# Nanobody variants against a Lactobacillaceae helix-turn-helix transcriptional regulator

The target is a helix-turn-helix transcriptional regulator from Lactobacillaceae.

Target sequence: MSETRKLVPWEDLEKNLHLVNKHDDKIIDILTDLMAERINSGISAVKFAKKIGMKSSQLSKIEALDSIPTFATLNRYANGLGHELEIRIV

Starting nanobody, numbered sequentially: EVQLVESGGGVVQPGGSLRLSCAASGFTIKLKLMSWVRQAPGKGPEWVSSIVGYRKHTMYADSVKGRFTISRDNSKNTLYLQMNSLRPEDTALYYCAKDLDRFDNPGRSSQGTLVTVSS

The two are predicted to dock like this:
Amino acid sequence: MSETRKLVPWEDLEKNLHLVNKHDDKIIDILTDLMAERINSGISAVKFAKKIGMKSSQLSKIEALDSIPTFATLNRYANGLGHELEIRIV
Amino acid sequence: EVQLVESGGGVVQPGGSLRLSCAASGFTIKLKLMSWVRQAPGKGPEWVSSIVGYRKHTMYADSVKGRFTISRDNSKNTLYLQMNSLRPEDTALYYCAKDLDRFDNPGRSSQGTLVTVSS
Repeated sequence: MSETRKLVPWEDLEKNLHLVNKHDDKIIDILTDLMAERINSGISAVKFAKKIGMKSSQLSKIEALDSIPTFATLNRYANGLGHELEIRIV
Repeated sequence: EVQLVESGGGVVQPGGSLRLSCAASGFTIKLKLMSWVRQAPGKGPEWVSSIVGYRKHTMYADSVKGRFTISRDNSKNTLYLQMNSLRPEDTALYYCAKDLDRFDNPGRSSQGTLVTVSS
């Protein structure tokens, strides 16, 4: 066993996080990439919400990152920046 | 409740360095859009820097690019601003903010930490 410096059983925590949050982590990564692109492209959240047909309060909740967005929401965000999300069965 | 507590400010000579800290409680800063804002005496608030996502999206105002570095330590739930090559015009009250980017009108929800750059 490796010597861990944390109080919790690291292997148990890491395994559970991977099983439960693996797809959620990828979705969150995509959203934060898109958020950074919006900010860097010079579009405010208020203006962007209007552009994609979303209430400002709804976009604010999405960008708070307190929950996992649906694919429809993620795609709507991406389309506002000129991207299309694609799902492939591999 | 969400609380943000800044520290690390002080008086420093031009060309000096400081590291500011922003300890967060009531939420986890991991992944979140977190920002530093500063307000010089008698002036409006000015966005300084933002960080979002796991590892890579940092953003800076043109006036601080190359001199300031935003980072965070998720295990301490703390946001940092490393300020190098400080100039008198960097003198300001610095505070951190949650869910705020450079297009928002920043409201101050914390006391901030004062940075004074003077000879």

All structures and outcomes here are computed predictions, plausible but untested by experiment.

1. Mutating binder leucine 33 to arginine gives a large predicted loss, so the starting design remains the baseline. Leu33 rests against Ile39 on a target helix, whereas the arginine variant has no reliable binding pose. A long, charged side chain probably suits this hydrophobic spot poorly.

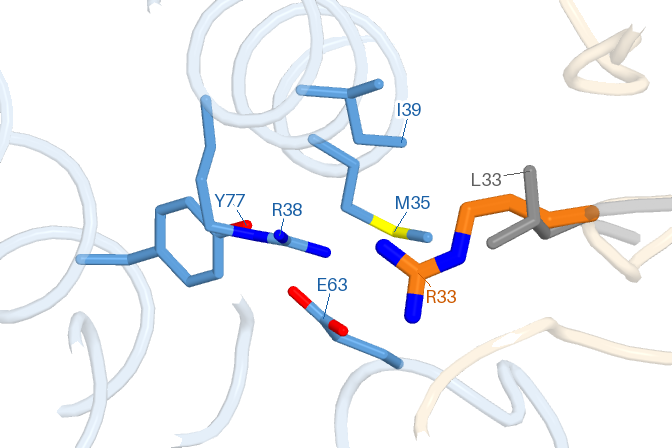
Leucine 33 to arginine, overlaid on the baseline pose, with the old side chain gray, the new one orange, and target Met35, Arg38, Ile39, Glu63 and Tyr77 blue. These views use one predicted model apiece and draw its polar contacts as dashes; the discussion ignores those that don't recur across predictions.

2. With binder aspartate 99 changed to serine, the variant scores below the baseline and is dropped. Asp99 only grazes target Glu63 and Ala64, yet the serine variant cannot be placed with confidence. Such faint contacts do not explain the loss.

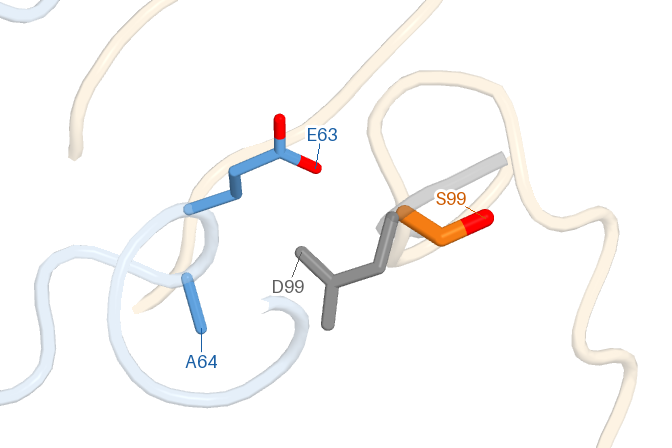
Aspartate 99 to serine, beside target Glu63 and Ala64.

3. Binder arginine 102 to aspartate scores far below the baseline. Arg102 lies against target Ile39, and with aspartate no convincing pose emerges. A short carboxylate may be a poor neighbour for that hydrophobic side chain, so arginine stays.

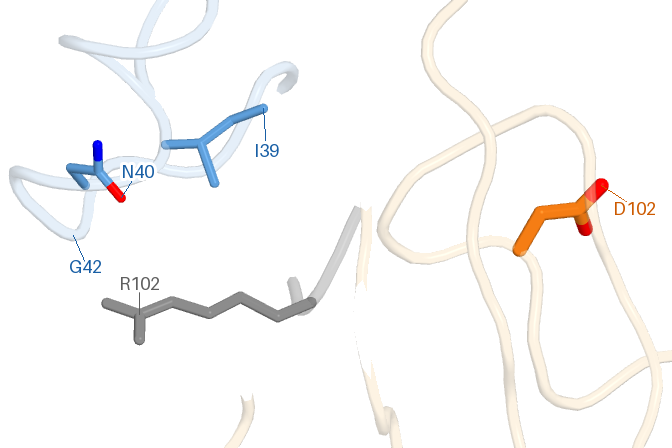
Arginine 102 to aspartate, overlaid on the baseline pose near target Ile39, Asn40 and Gly42.

4. Two binder mutations, lysine 56 to arginine and phenylalanine 103 to tyrosine, together give a predicted gain and become the new baseline. Lys56 forms a salt bridge with target Asp33, while Arg56 finds no lasting partner. Tyr103 keeps the ring's packing against target Ile39, Gly42, Ile43 and Ser44 and adds hydrogen bonds to the backbone of Ile39 and Gly42. Binder Leu31, Tyr54 and Arg55 also pick up contacts with target Leu65, Ile28 and Asp29, respectively. Neither mutation can be credited alone.

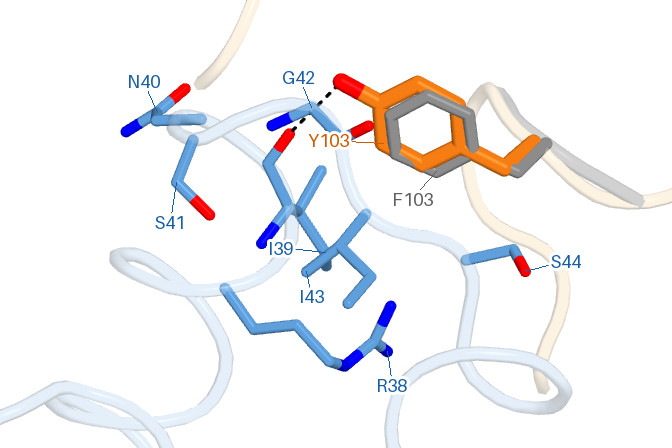
Phenylalanine 103 to tyrosine, with target residues Arg38 through Ser44.

5. Changing binder glycine 53 to lysine brings a large predicted loss and is not kept. Gly53 just brushes target Thr32, whereas Lys53 reaches target Leu65 and pairs with Asp66. The pose shifts, bringing binder Trp47 onto target Ile39 and binder Leu100 onto target Glu63. However, binder Lys32 loses its hydrogen bonds to the target backbone at Ala64 and Leu65, and binder Leu31 leaves Leu65. The new contacts apparently do not make up for disturbing the old arrangement.

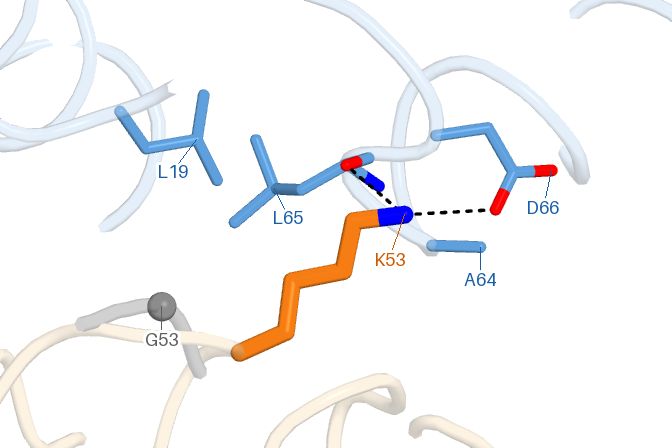
Glycine 53 to lysine, with the old binder overlaid on the new pose near target Leu19, Ala64, Leu65 and Asp66.

6. Binder tyrosine 103 to alanine scores far below the baseline, so tyrosine stays. Alanine lacks both the ring that covers target Ile39 and the Gly42 to Ser44 loop and the hydroxyl available for hydrogen bonding. The pose becomes uncertain, suggesting that this aromatic residue is an anchor.

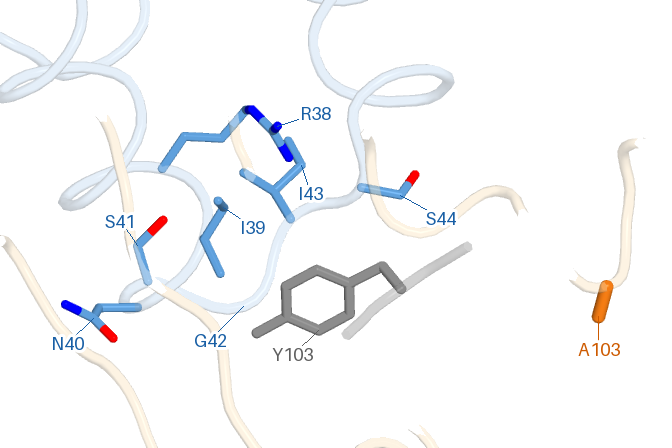
Tyrosine 103 to alanine, overlaid on the baseline pose beside target Arg38 through Ser44.

7. Combining binder glycine 53 to tyrosine with aspartate 101 to isoleucine yields a predicted loss, and neither is carried forward. The nanobody docks differently, with Tyr53 against target Trp10. Asp101 has a salt bridge to target Arg38 and touches Ile39, though it sits near the like-charged Glu63. Ile101 instead makes hydrophobic contacts with target Met35 and Ile39. The bulk at 53, the missing salt bridge or both could be responsible.

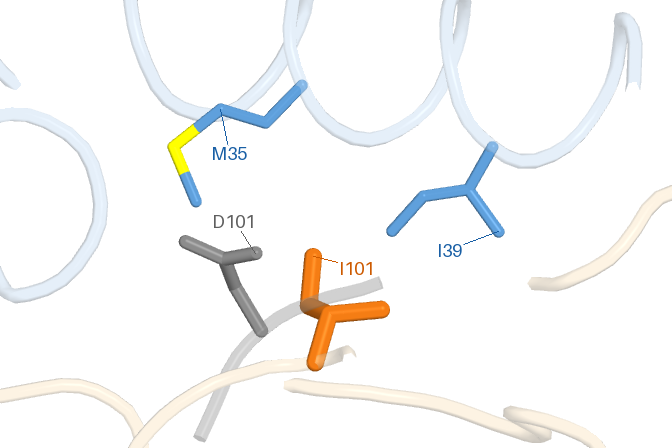
Aspartate 101 to isoleucine, with the old binder overlaid on the new pose near target Met35 and Ile39.

8. Binder arginine 102 to valine is a large predicted loss, leaving the baseline unchanged. The nanobody adopts another pose, in which Val102 has no persistent contact to replace arginine's with target Ile39. Hydrophobicity alone seems insufficient here.

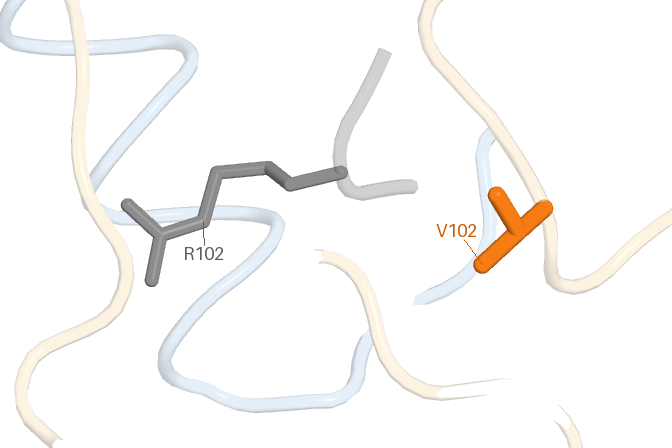
Arginine 102 to valine, with the old binder overlaid on the new pose.

9. Mutating binder tyrosine 54 to arginine scores above the baseline and is carried forward. Tyr54 sits against target Asp25 and Ile28, while Arg54 lies along Asp25 and Asp29 and forms salt bridges with both. These aspartates are about one helical turn apart, so a long, positive side chain plausibly suits them. Elsewhere, binder Met59 gains contact with target Asn40, while binder Leu31 and Lys32 lose their packing and hydrogen bond, respectively, with target Leu65.

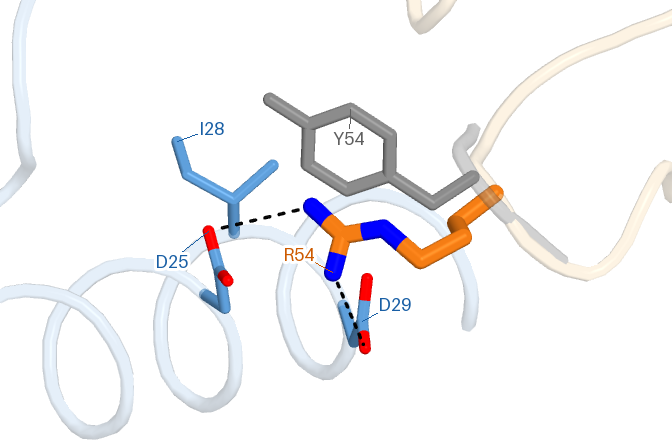
Tyrosine 54 to arginine, beside target Asp25, Ile28 and Asp29.

10. Binder tyrosine 103 to phenylalanine scores about level with the baseline, which keeps tyrosine. The hydrogen bonds to the backbone of target Ile39 and Gly42 disappear, but the ring still covers Ile39, Gly42, Ile43 and Ser44. Set beside the alanine result, this suggests that the ring matters much more than the hydroxyl.

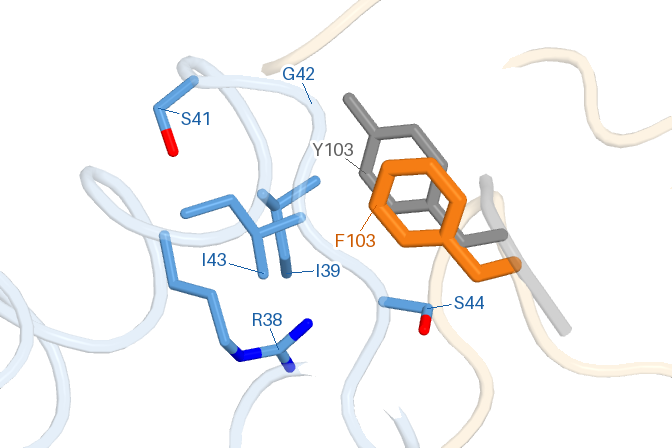
Tyrosine 103 to phenylalanine, with target Arg38, Ile39 and Ser41 through Ser44.

11. Changing binder glycine 53 to threonine produces a large predicted loss, and glycine stays. Where glycine lightly touches target Thr32, threonine leaves the nanobody without a dependable pose. Every variant with a side chain here has altered or lost the pose, so the loop may need glycine's small size or backbone freedom.

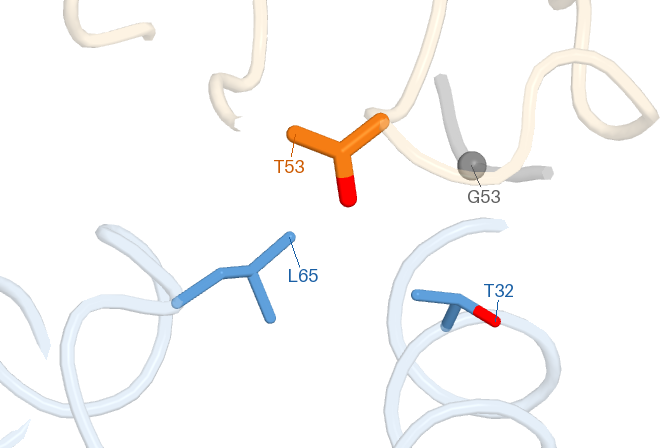
Glycine 53 to threonine, near target Thr32 and Leu65.

12. Binder arginine 102 to tyrosine makes essentially no predicted difference and is not adopted. Tyr102 gives up the contact with target Ile39 without finding a stable replacement. Binder Asp101 loses its contacts with target Arg38 and Ile39 but also escapes the like charge of Glu63, and binder Trp47 now meets Ile39. These changes may roughly cancel.

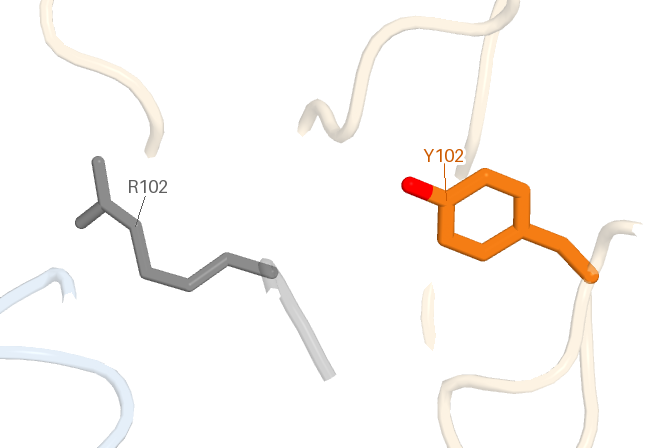
Arginine 102 to tyrosine, with the old binder overlaid on the new pose.

13. With binder arginine 102 changed to proline, there is a predicted gain, and this variant becomes the baseline. Pro102 touches target Ile39 just as arginine does. Its neighbour Asp101 trades contact with Ile39 for packing and a backbone hydrogen bond at target Ala45, while binder Met59 leaves target Asn40. Proline restricts the backbone and may hold the loop in a favorable shape. Since tyrosine is tolerated without touching Ile39 and valine and aspartate fare badly, loop conformation may matter more here than direct contact.

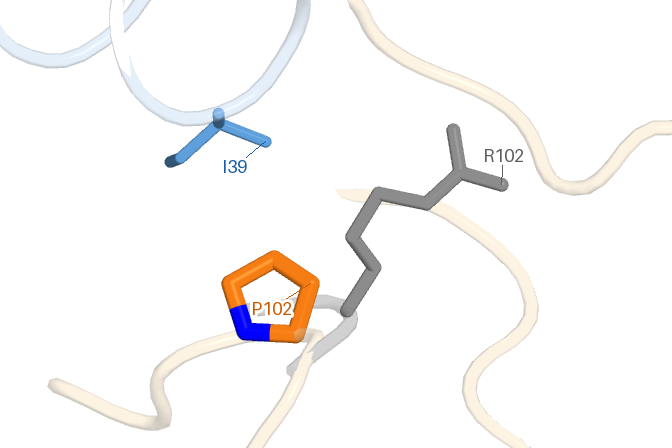
Arginine 102 to proline, beside target Ile39.

14. Binder arginine 55 to asparagine, together with aspartate 99 to methionine, scores far below the baseline, and both are dropped. Arg55 forms salt bridges with target Asp29 and Asp33, whereas Asn55 scarcely reaches Asp33. Met99 retains contact with target Ala64 and adds Ser60, and binder Met59 gains target Ala36. The lost salt bridges are a plausible cause, but methionine may contribute, since serine at 99 also gives a loss.

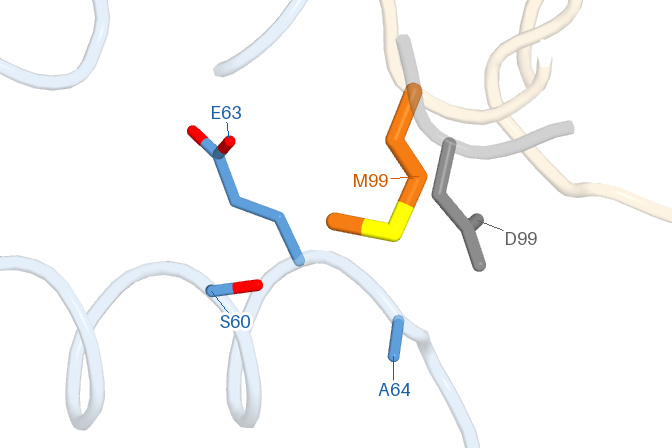
Aspartate 99 to methionine, near target Ser60, Glu63 and Ala64.

15. Binder tyrosine 103 to phenylalanine, now alongside Pro102, scores on a par with the baseline, so tyrosine remains. The hydrogen bond to the backbone of target Ile39 goes, the ring's packing persists, and binder Met59 picks up target Ala36. Again the hydroxyl appears dispensable.

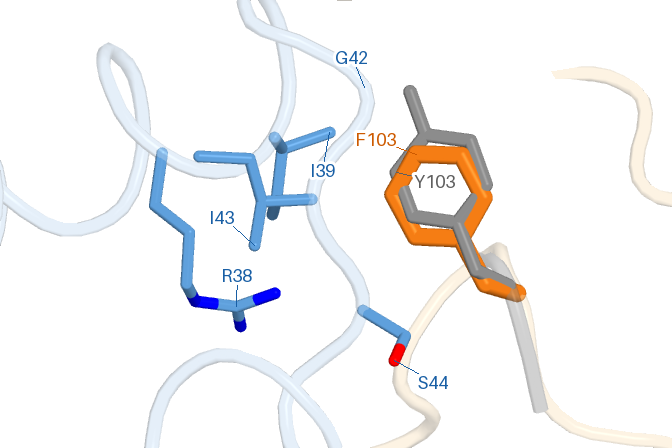
Tyrosine 103 to phenylalanine, with target Arg38, Ile39, Gly42, Ile43 and Ser44.

16. Mutating binder leucine 31 to isoleucine leaves the prediction about the same, and leucine is retained. Leu31 only skims target Ile28, Thr32 and Leu65. Ile31 sits more closely against Ile28 and Leu65, and binder Lys32 regains its hydrogen bond to the Leu65 backbone. These extra contacts bring no clear advantage.

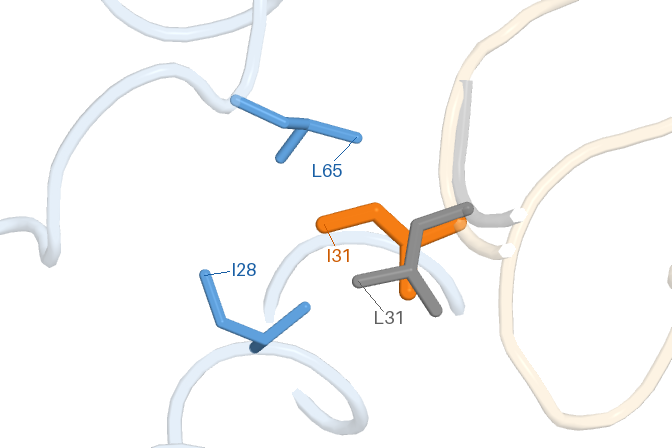
Leucine 31 to isoleucine, beside target Ile28 and Leu65.

The best design overall is variant 13, which scores far above the start and has a confidently predicted interface. It carries tyrosine 54 to arginine, lysine 56 to arginine, arginine 102 to proline and phenylalanine 103 to tyrosine.

Final sequence: EVQLVESGGGVVQPGGSLRLSCAASGFTIKLKLMSWVRQAPGKGPEWVSSIVGRRRHTMYADSVKGRFTISRDNSKNTLYLQMNSLRPEDTALYYCAKDLDPYDNPGRSSQGTLVTVSS

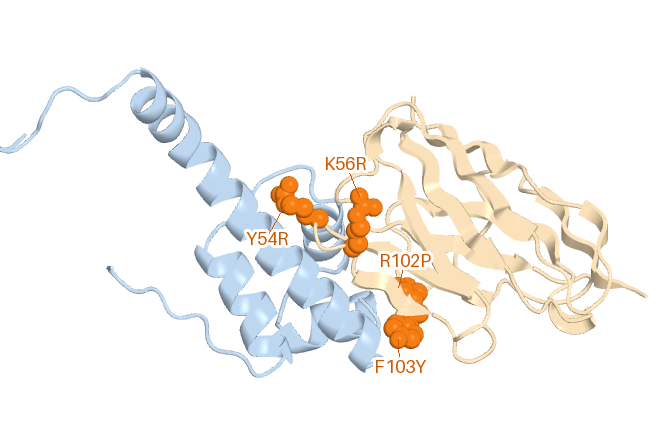
The final complex, with the target pale blue, the binder pale orange and the side chains that differ from the start as orange spheres.

Against this target, the predictions favor positive charge along the acidic helix face, with binder Arg54 and Arg55 spanning target Asp25, Asp29 and Asp33, supported by a hydrogen bond from binder His57 to Asp33. They also favor nonpolar packing around target Ile39, supplied by binder Leu33, Met59 and Pro102, plus an aromatic ring at 103 that covers the adjoining target loop. Tyrosine and phenylalanine serve about equally there. In the final model, binder Lys32 pairs with target Asp66 and binder Asp101 with target Arg38, although neither binder residue is mutated on its own.

On the binder, the predictions favor keeping glycine at 53 and aspartate at 99, and avoiding arginine at 33, aspartate or valine at 102, and loss of the ring at 103. Added contacts alone are a poor guide, especially when they come with a displaced pose.